# A minibinder for a RapZ C-terminal domain

Our target is a RapZ C-terminal domain-containing protein from Kitasatospora. The site we will look at is mostly helical, bordered by strands and loops, and it offers both nonpolar surface and charged side chains.

Here is the target's sequence: MRPTINIISLGLGHAPAPRTDVPVIDMRPFRDPHVTPDMRNRTALDDDITTHVLNTPGVREHLDAAVAEIVSYATGPGRHQDTITVVTACVGGRHRAPAAAWRIGALLSNKGWDVNVDHRDLHRPVIER

And here is the starting design, a 91-residue minibinder: MEKLLKKIFKAGKKNKGSRRYKFYKKQFKKSPEDEQVMVLFSFIVETYDQAGKEIGITEKDVIELLKFLSKIYKSGDKEELEKYKKLFLED

Backbone model:
């Protein structure tokens, strides 16, 4: 029986990450939507944040690499574990980290893995910016 | 916008997308409303990534569609939002 993959999205500004079976998938380097002038006046639940995160140069490659690493672990060293813990992170845990978790979860599900996604900090107040 | 949303949801539910749709549907059903909106955003973006070229949808179309849903959510128009939640959950 293959491991269940538990993906936790979180904001490092709220609390540190739990132990993980693969390195934390850190989204902080993948830029603030405010890089484009058109996006400056948008709020925290604006649609453009999700689109911008996934279309930011390097993000898709970063997430594809993360999926490959998760699968390698799950079929190798971790193959007998009941669960594998994966973390996606940004500062606030409301945009970049959840978007990354959804994409990784969808990619793994397409490959036939049993995946759970939990957004630790999505419901927390917006971190001051 | 409704016609565009129907098109992308239809594409995301078919063929290679059916496992992805099952994943998002599972997450959608266990989530509170703001997470459900995020699920819809993610499903739309992922469907665009996988099938956008085939169904003639551009990145600009996706941005406008997400703006449309975001506006409905922020407005508090519960009846309108439920219409698109229902559309997502069908089939």
């Amino acid at each position: 029986m293959r491991p269940t993959i538990n993906i936790i999205s979180l904001g490092l500004g709220h609390a540190p990450a739990p132990r993980t079976d693969v390195p934390v998938i850190d989204m902080r380097p993948f830029r603030d939507p405010h890089v484009t002038p058109d996006m400056r006046n948008r709020t925290a639940l604006d649609d453009d944040i999700t689109t911008h995160v996934l279309n930011t140069p390097g993000v898709r490659e970063h997430l594809d690499a993360a999926v490959a690493e998760i699968v390698s672990y799950a079929t190798g060293p971790g193959r007998h574990q009941d669960t594998i813990t994966v973390v996606t992170a940004c500062v606030g845990g409301r945009h970049r980290a959840p978007a990354a978790a959804w994409r990784i979860g969808a990619l793994l599900s397409n490959k036939g893995w049993d995946v759970n996604v939990d957004h630790r900090d999505l419901h927390r107040p917006v971190i001051e910016r | 916008m409704e016609k565009l949303l129907k098109k992308i949801f239809k594409a995301g539910k078919k063929n290679k997308g059916s496992r992805r749709y099952k994943f998002y549907k599972k997450q959608f059903k266990k989530s509170p409303e703001d997470e459900q909106v995020m699920v819809l955003f993610s499903f739309i973006v992922e469907t665009y990534d996988q099938a956008g070229k085939e169904i003639g949808i551009t990145e600009k179309d996706v941005i406008e569609l997400l703006k449309f849903l975001s506006k409905i959510y922020k407005s508090g128009d519960k009846e309108e939002l439920e219409k698109y939640k229902k559309l997502f959950l069908e089939d």

Every structure and outcome you will meet comes from computational prediction, assessed at the interface, and none has been measured.

At the outset, the binder's helix 2 lies across the target's W102, A106 and N110. Helix 3 reaches from the target's H123 past W102 to R60 and R103, and helix 4 approaches the target's L45. At each step a script mutates the best design so far, which we call the incumbent, and we compare the variant with it.

## Helix 4 and the surface around the target's W102

We begin with two mutations, R20->V and K74->R. The binder's R20, in helix 2, rests against the target's A106, and its K74, in helix 4, against the target's L45. The variant is predicted to engage the target more strongly than the starting design, and it becomes the incumbent.

V20 touches the target's N110, while R74 forms a salt bridge with the target's D46, despite the positive R42 nearby. The binder's R19 also gains contact with G112, and its D34 and M38 with L45. The salt bridge is a plausible contributor, but we cannot divide the credit between the mutations.

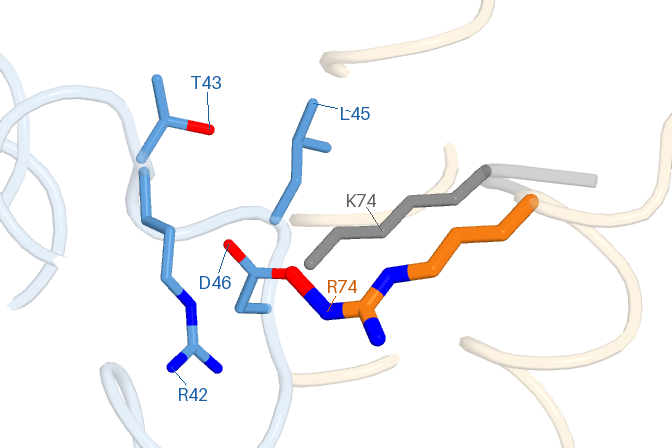
K74->R beside the target's R42, L45 and D46, with the old side chain gray, the new one orange and target residues blue. The close-ups each come from a single predicted structure, whose polar contacts are dashed; only those that persist from model to model count as bonds in the text.

Now take Y24->R, in helix 2, where the tyrosine lies against the target's W102 and A106. With this mutation, the binder is expected to bind far less strongly, so we keep Y24.

The variant cannot be placed reliably on the target, which leaves no new contacts to read. My inference is that a flexible, positive side chain is a poor substitute for a ring on this nonpolar patch, especially near the target's R103.

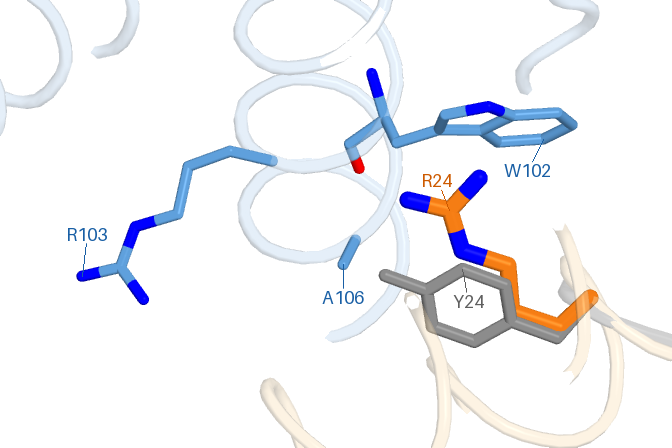
Y24->R near the target's W102, R103 and A106, with the variant laid onto the earlier design's pose.

In helix 3, V39->I changes another residue that touches the target's W102. This variant shows improved predicted binding, and I39 is carried forward.

Isoleucine meets the same tryptophan, and its extra carbon may fill the space better. Elsewhere, the binder's E46 gains contact with R103, its M38 leaves W102, and its K30 loses bonds to the V117 backbone and D118. With so much shifting, a better fit is only a likely explanation.

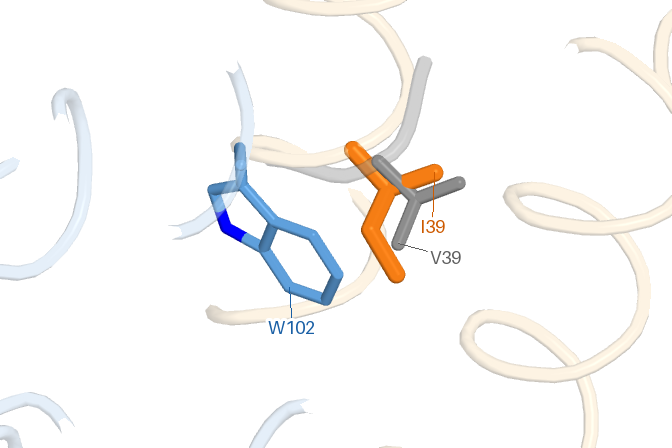
V39->I beside the target's W102.

We return to helix 4 for R74->M, replacing the arginine that pairs with the target's D46. Set against the incumbent, this variant is predicted to be a much weaker binder, and R74 stays.

No dependable arrangement of the complex emerges. Methionine is long, like lysine and arginine, but uncharged, which suggests that this position needs a positive or hydrogen-bonding tip.

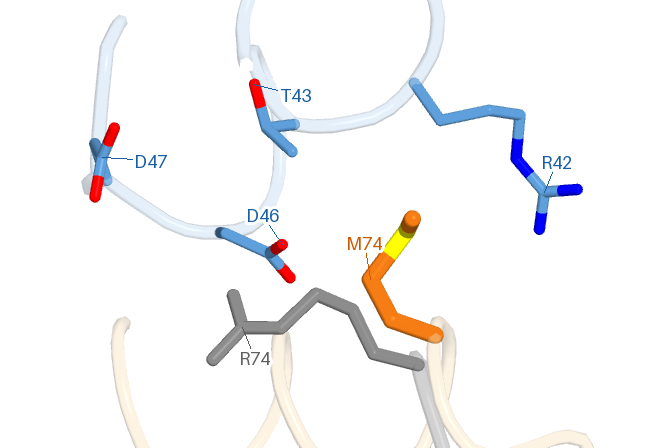
R74->M near the target's R42, T43, D46 and D47.

## The polar contacts of helices 3 and 4 and the loop

Next come E46->D and L66->N. The binder's E46, in helix 3, touches the target's A106 and forms a salt bridge with R103. Its L66, in helix 4, only grazes the target's D47, D48 and T51. In the model, the variant engages the target more strongly than the incumbent, so both mutations are kept.

The shorter aspartate preserves the bridge to R103, and N66 settles against D48 and hydrogen-bonds to T51. The binder's M38 regains W102, and its V45 gains L54. An amide seems to suit those polar neighbors better than leucine, although either mutation could account for the gain.

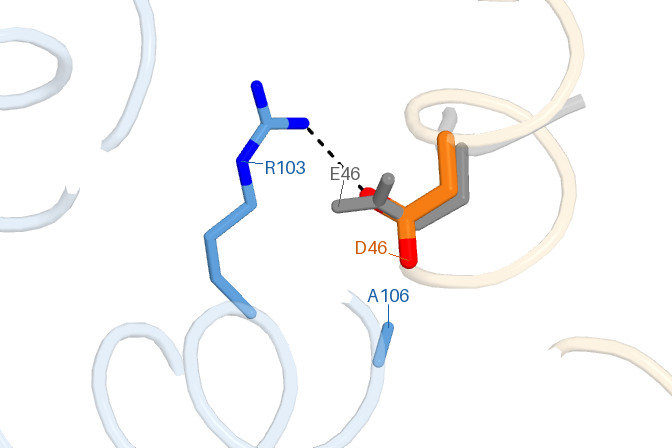
E46->D beside the target's R103 and A106.

Consider P32->D, in the loop before helix 3, where the proline makes no consistent contact with the target. So changed, the binder is predicted to bind more strongly, and D32 joins the incumbent.

The aspartate hydrogen-bonds to the target's H123. Proline's side chain cannot do that, so the new bond is the likely reason.

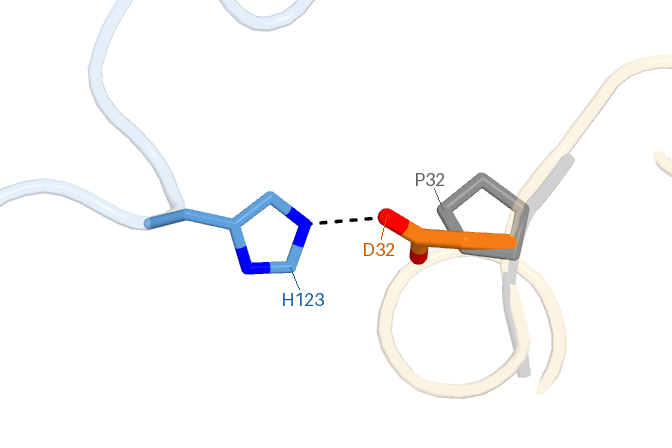
P32->D beside the target's H123.

E35->Q and D49->Q turn two acids of helix 3 into amides. E35 lies against the target's H119 and L122, and D49 forms salt bridges with the target's R60 and R103. The variant shows sharply reduced binding in the prediction, and both acids remain.

Q35 keeps L122 but loses H119, while Q49 holds only a hydrogen bond to R103. I suspect the lost charge between the arginines, but this step cannot separate the two mutations.

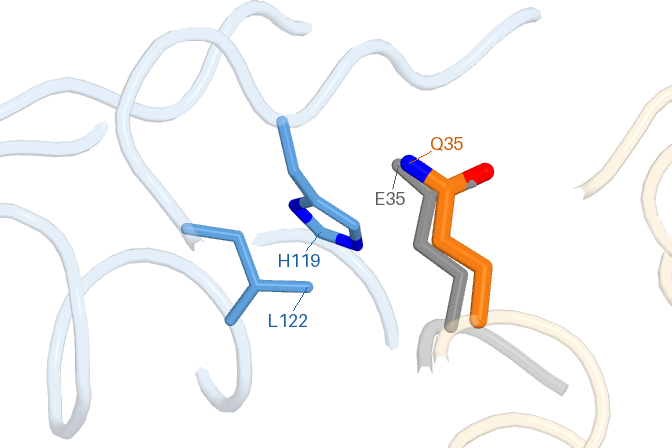
E35->Q beside the target's H119 and L122.

## Helix 2 and the neighboring helices

Y24->F removes just a hydroxyl. In the incumbent, this tyrosine touches the target's W102 and A106 and hydrogen-bonds to the W102 backbone. The variant comes out as a roughly equivalent binder in the model, so the incumbent keeps its tyrosine.

Phenylalanine retains the ring contacts without the hydrogen bond, and the salt bridge from the binder's D46 to R103 also drops out. Taken with the arginine variant, this suggests that the ring matters more than the hydroxyl.

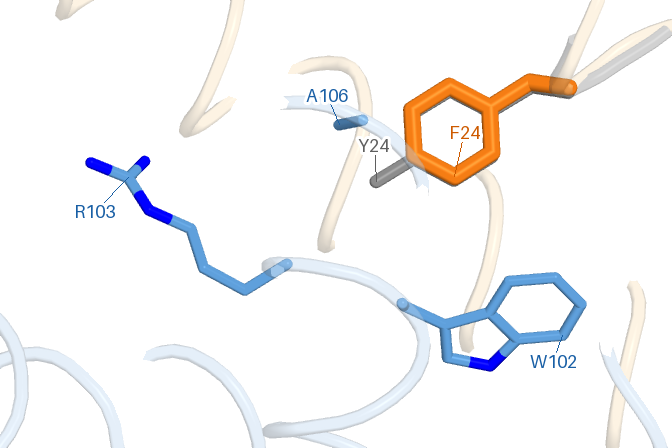
Y24->F beside the target's W102, R103 and A106.

K71->E reverses a charge in helix 4, at a lysine with no lasting target contact. The variant is predicted to engage the target about as strongly as the incumbent, and we stay with K71.

Glutamate finds no partner either, though the binder's K67 loses contact with the target's D47. Position 71 is probably too far from the target for its charge to count for much.

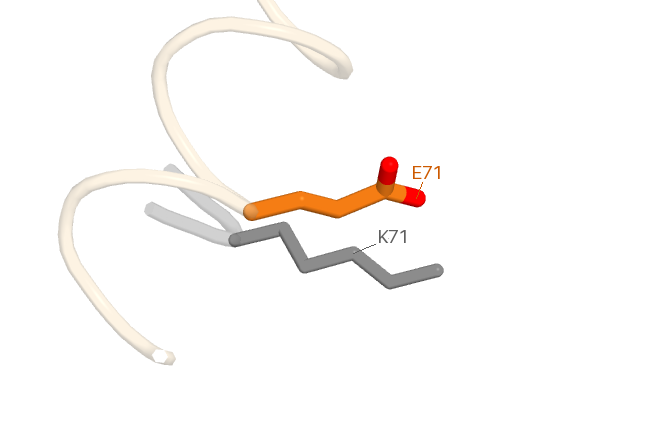
K71->E, with no target residue close enough to be drawn.

Back in helix 2, V20->L lengthens a side chain that by now touches both A106 and N110 of the target. Given this mutation, the binder is expected to bind much less strongly, so V20 stays.

L20 loses those close contacts and makes only a backbone hydrogen bond to N110. The binder's R19, K30 and E35 gain contacts, but its Y24 loses the bond to the W102 backbone, Q27 leaves W102, and E35 leaves H119. The longer arginine once sat here against A106, so size alone is a doubtful explanation. Leucine's branched shape may instead nudge the helix out of place.

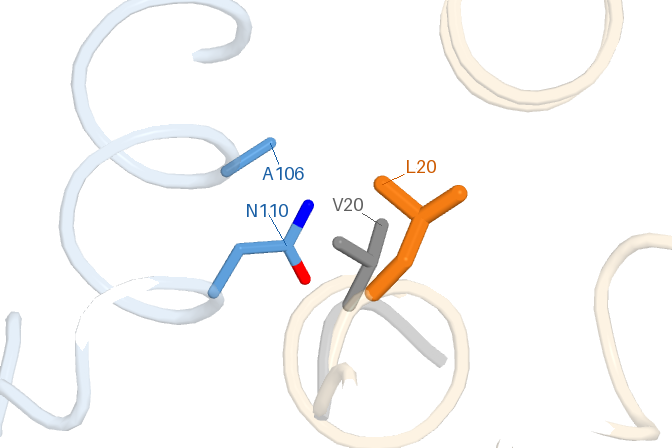
V20->L beside the target's A106 and N110.

Now we pair R19->N with M38->F. R19, in helix 2, touches the target's N110 and hydrogen-bonds to its backbone, while M38, in helix 3, rests on the target's P98 and W102. The variant shows greatly reduced predicted binding, and neither mutation is kept.

N19 touches the target's S109 and hydrogen-bonds to S109 and N110. F38 keeps the methionine's partners and adds I49, A99 and L122, while the binder's E35 loses H119 and its F41 loses T50. Notice that the new contacts do not explain the result. The ring may crowd the interface, or the arginine may be missed.

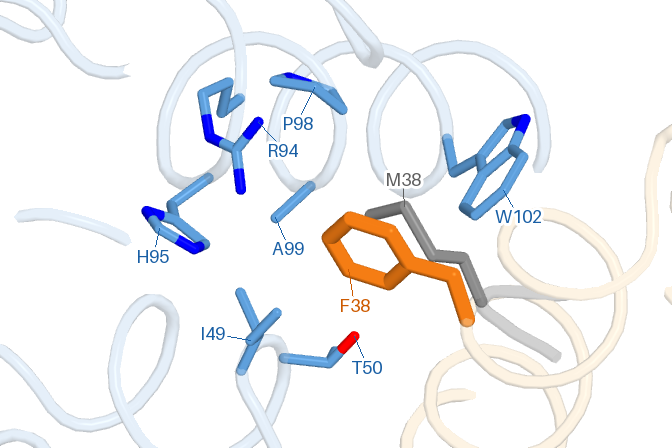
M38->F among the target's I49, P98, A99 and W102.

S70->A, in helix 4, replaces a serine that merely brushes the target's D46 and D47. Beside the incumbent, this variant is predicted to be a binder of about equal strength, and S70 remains.

Alanine rests against D47, but apparently neither small side chain contributes much.

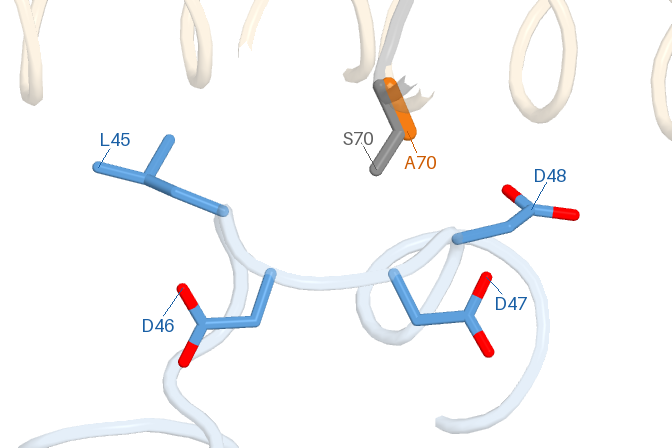
S70->A near the target's L45, D46, D47 and D48.

## Around the target's T51 and H123

F41->N and V45->I fall one turn apart in helix 3. F41 touches the target's T50, and V45 its L54. The variant is computed to engage the target more strongly than the incumbent, and both mutations go forward.

N41 keeps T50 and adds D48, while I45 spreads over T50, T51 and L54. A small amide may suit this polar edge, and isoleucine may cover the adjoining helix more fully, but neither is tested alone.

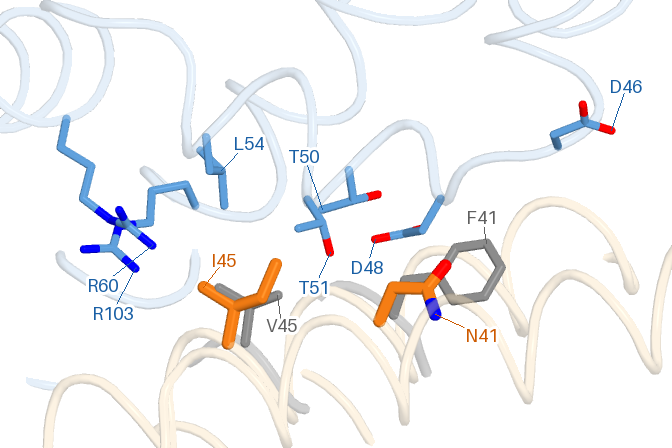
F41->N and V45->I near the target's D48, T50, T51 and L54.

In helix 4 we have E59->Q with N66->L. E59 makes only glancing contact with the target's N55, whereas N66 touches the target's D48 and hydrogen-bonds to T51. With these mutations, the binder is expected to bind far less strongly, and the incumbent stands.

The prediction gives no trustworthy placement. Leucine cannot make the side-chain bond to T51, which may matter, but earlier incumbents managed with L66, and E59->Q may share the blame.

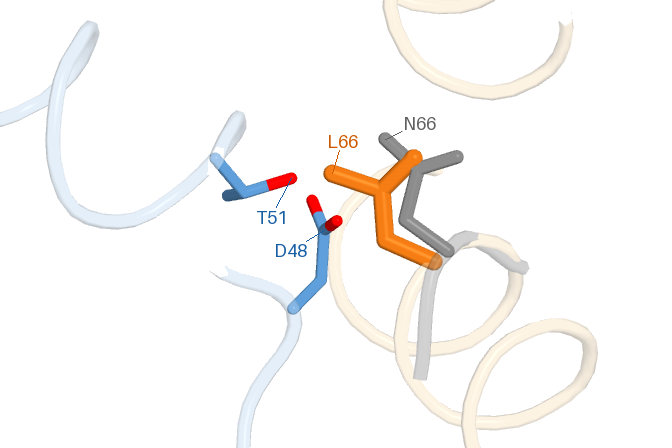
N66->L near the target's D48 and T51, with the variant laid onto the earlier design's pose.

In the loop, D32->Y replaces the aspartate that hydrogen-bonds to the target's H123. This variant shows reduced predicted binding, so D32 is retained.

Tyrosine lies against H123 without that bond. The binder's E35 also gains contact with H123, and its K30 takes over from Q27 in bonding to the V117 backbone. Both proline and tyrosine fare worse than aspartate, which points to the hydrogen bond or the negative charge as the useful feature.

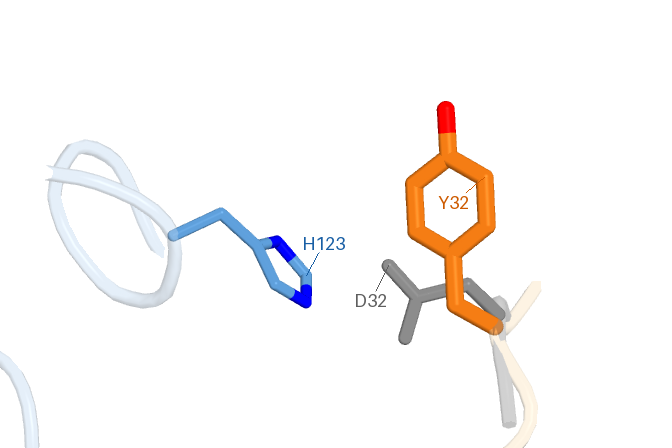
D32->Y beside the target's H123.

Then we have N41->K together with N66->L. Both asparagines touch the target's D48, with N41 also meeting T50 and N66 hydrogen-bonding to T51. Compared with the incumbent, this variant is a far weaker binder in the model, and both asparagines stay.

K41 only skims the target's D47 and forms no salt bridge, despite the acids nearby. L66 touches T51 without a hydrogen bond. Both variants that restore this leucine fare badly, which hints that N66 matters, though each carries a second mutation.

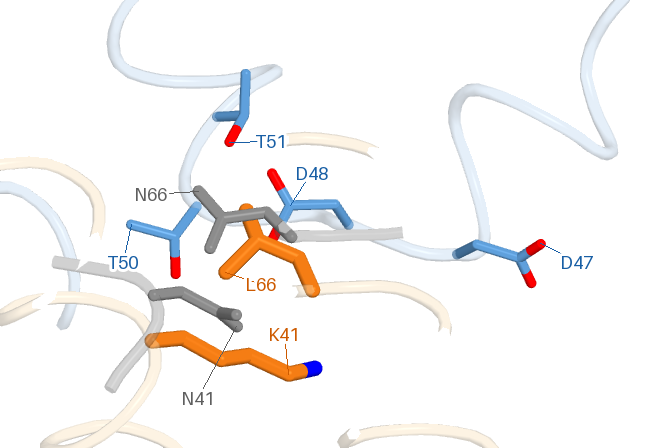
N41->K and N66->L near the target's D47, D48, T50 and T51.

## What this target wants

The best design overall carries R20->V, P32->D, V39->I, F41->N, V45->I, E46->D, L66->N and K74->R. It is predicted to bind far more strongly than the starting design, with a confidently modelled interface.

Here is its sequence: MEKLLKKIFKAGKKNKGSRVYKFYKKQFKKSDEDEQVMILNSFIIDTYDQAGKEIGITEKDVIELNKFLSKIYRSGDKEELEKYKKLFLED

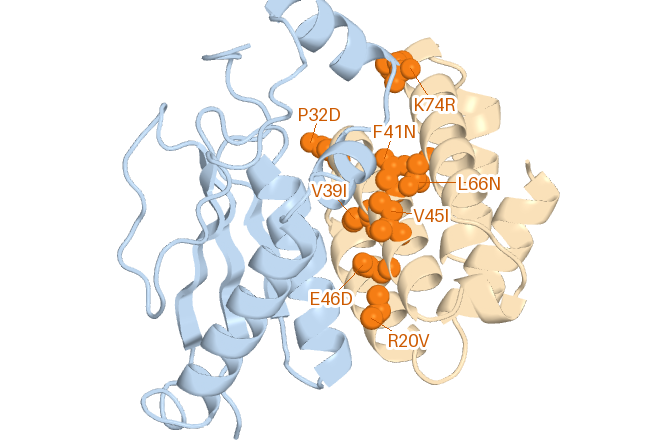
The whole final complex, with the target pale blue, the binder pale orange and side chains that differ from the start as orange spheres.

The predictions favor a largely nonpolar center around the target's W102 and A106. On the binder, that means an aromatic ring at 24, valine at 20 and isoleucine at 39, alongside M38 and the never-mutated F23. At the borders, the binder's R19 holds the N110 backbone, while its K26 and Q27 bond to the target's strand at V115 and V117.

Around that center, they favor matched polar partners: binder acids at 46 and 49 facing the target's arginines, aspartate at 32 for H123, and arginine at 74 for the target's D46. Near the target's D48 to L54, they favor asparagines at 41 and 66 with isoleucine at 45, although that evidence comes from paired mutations. Positions 70 and 71 tolerate the changes tried.

The predictions argue against arginine at 24, methionine at 74, leucine at 20 and tyrosine at 32. They also warn against neutralizing E35 and D49 together, pairing N19 with F38, or restoring leucine at 66 in the combinations tried.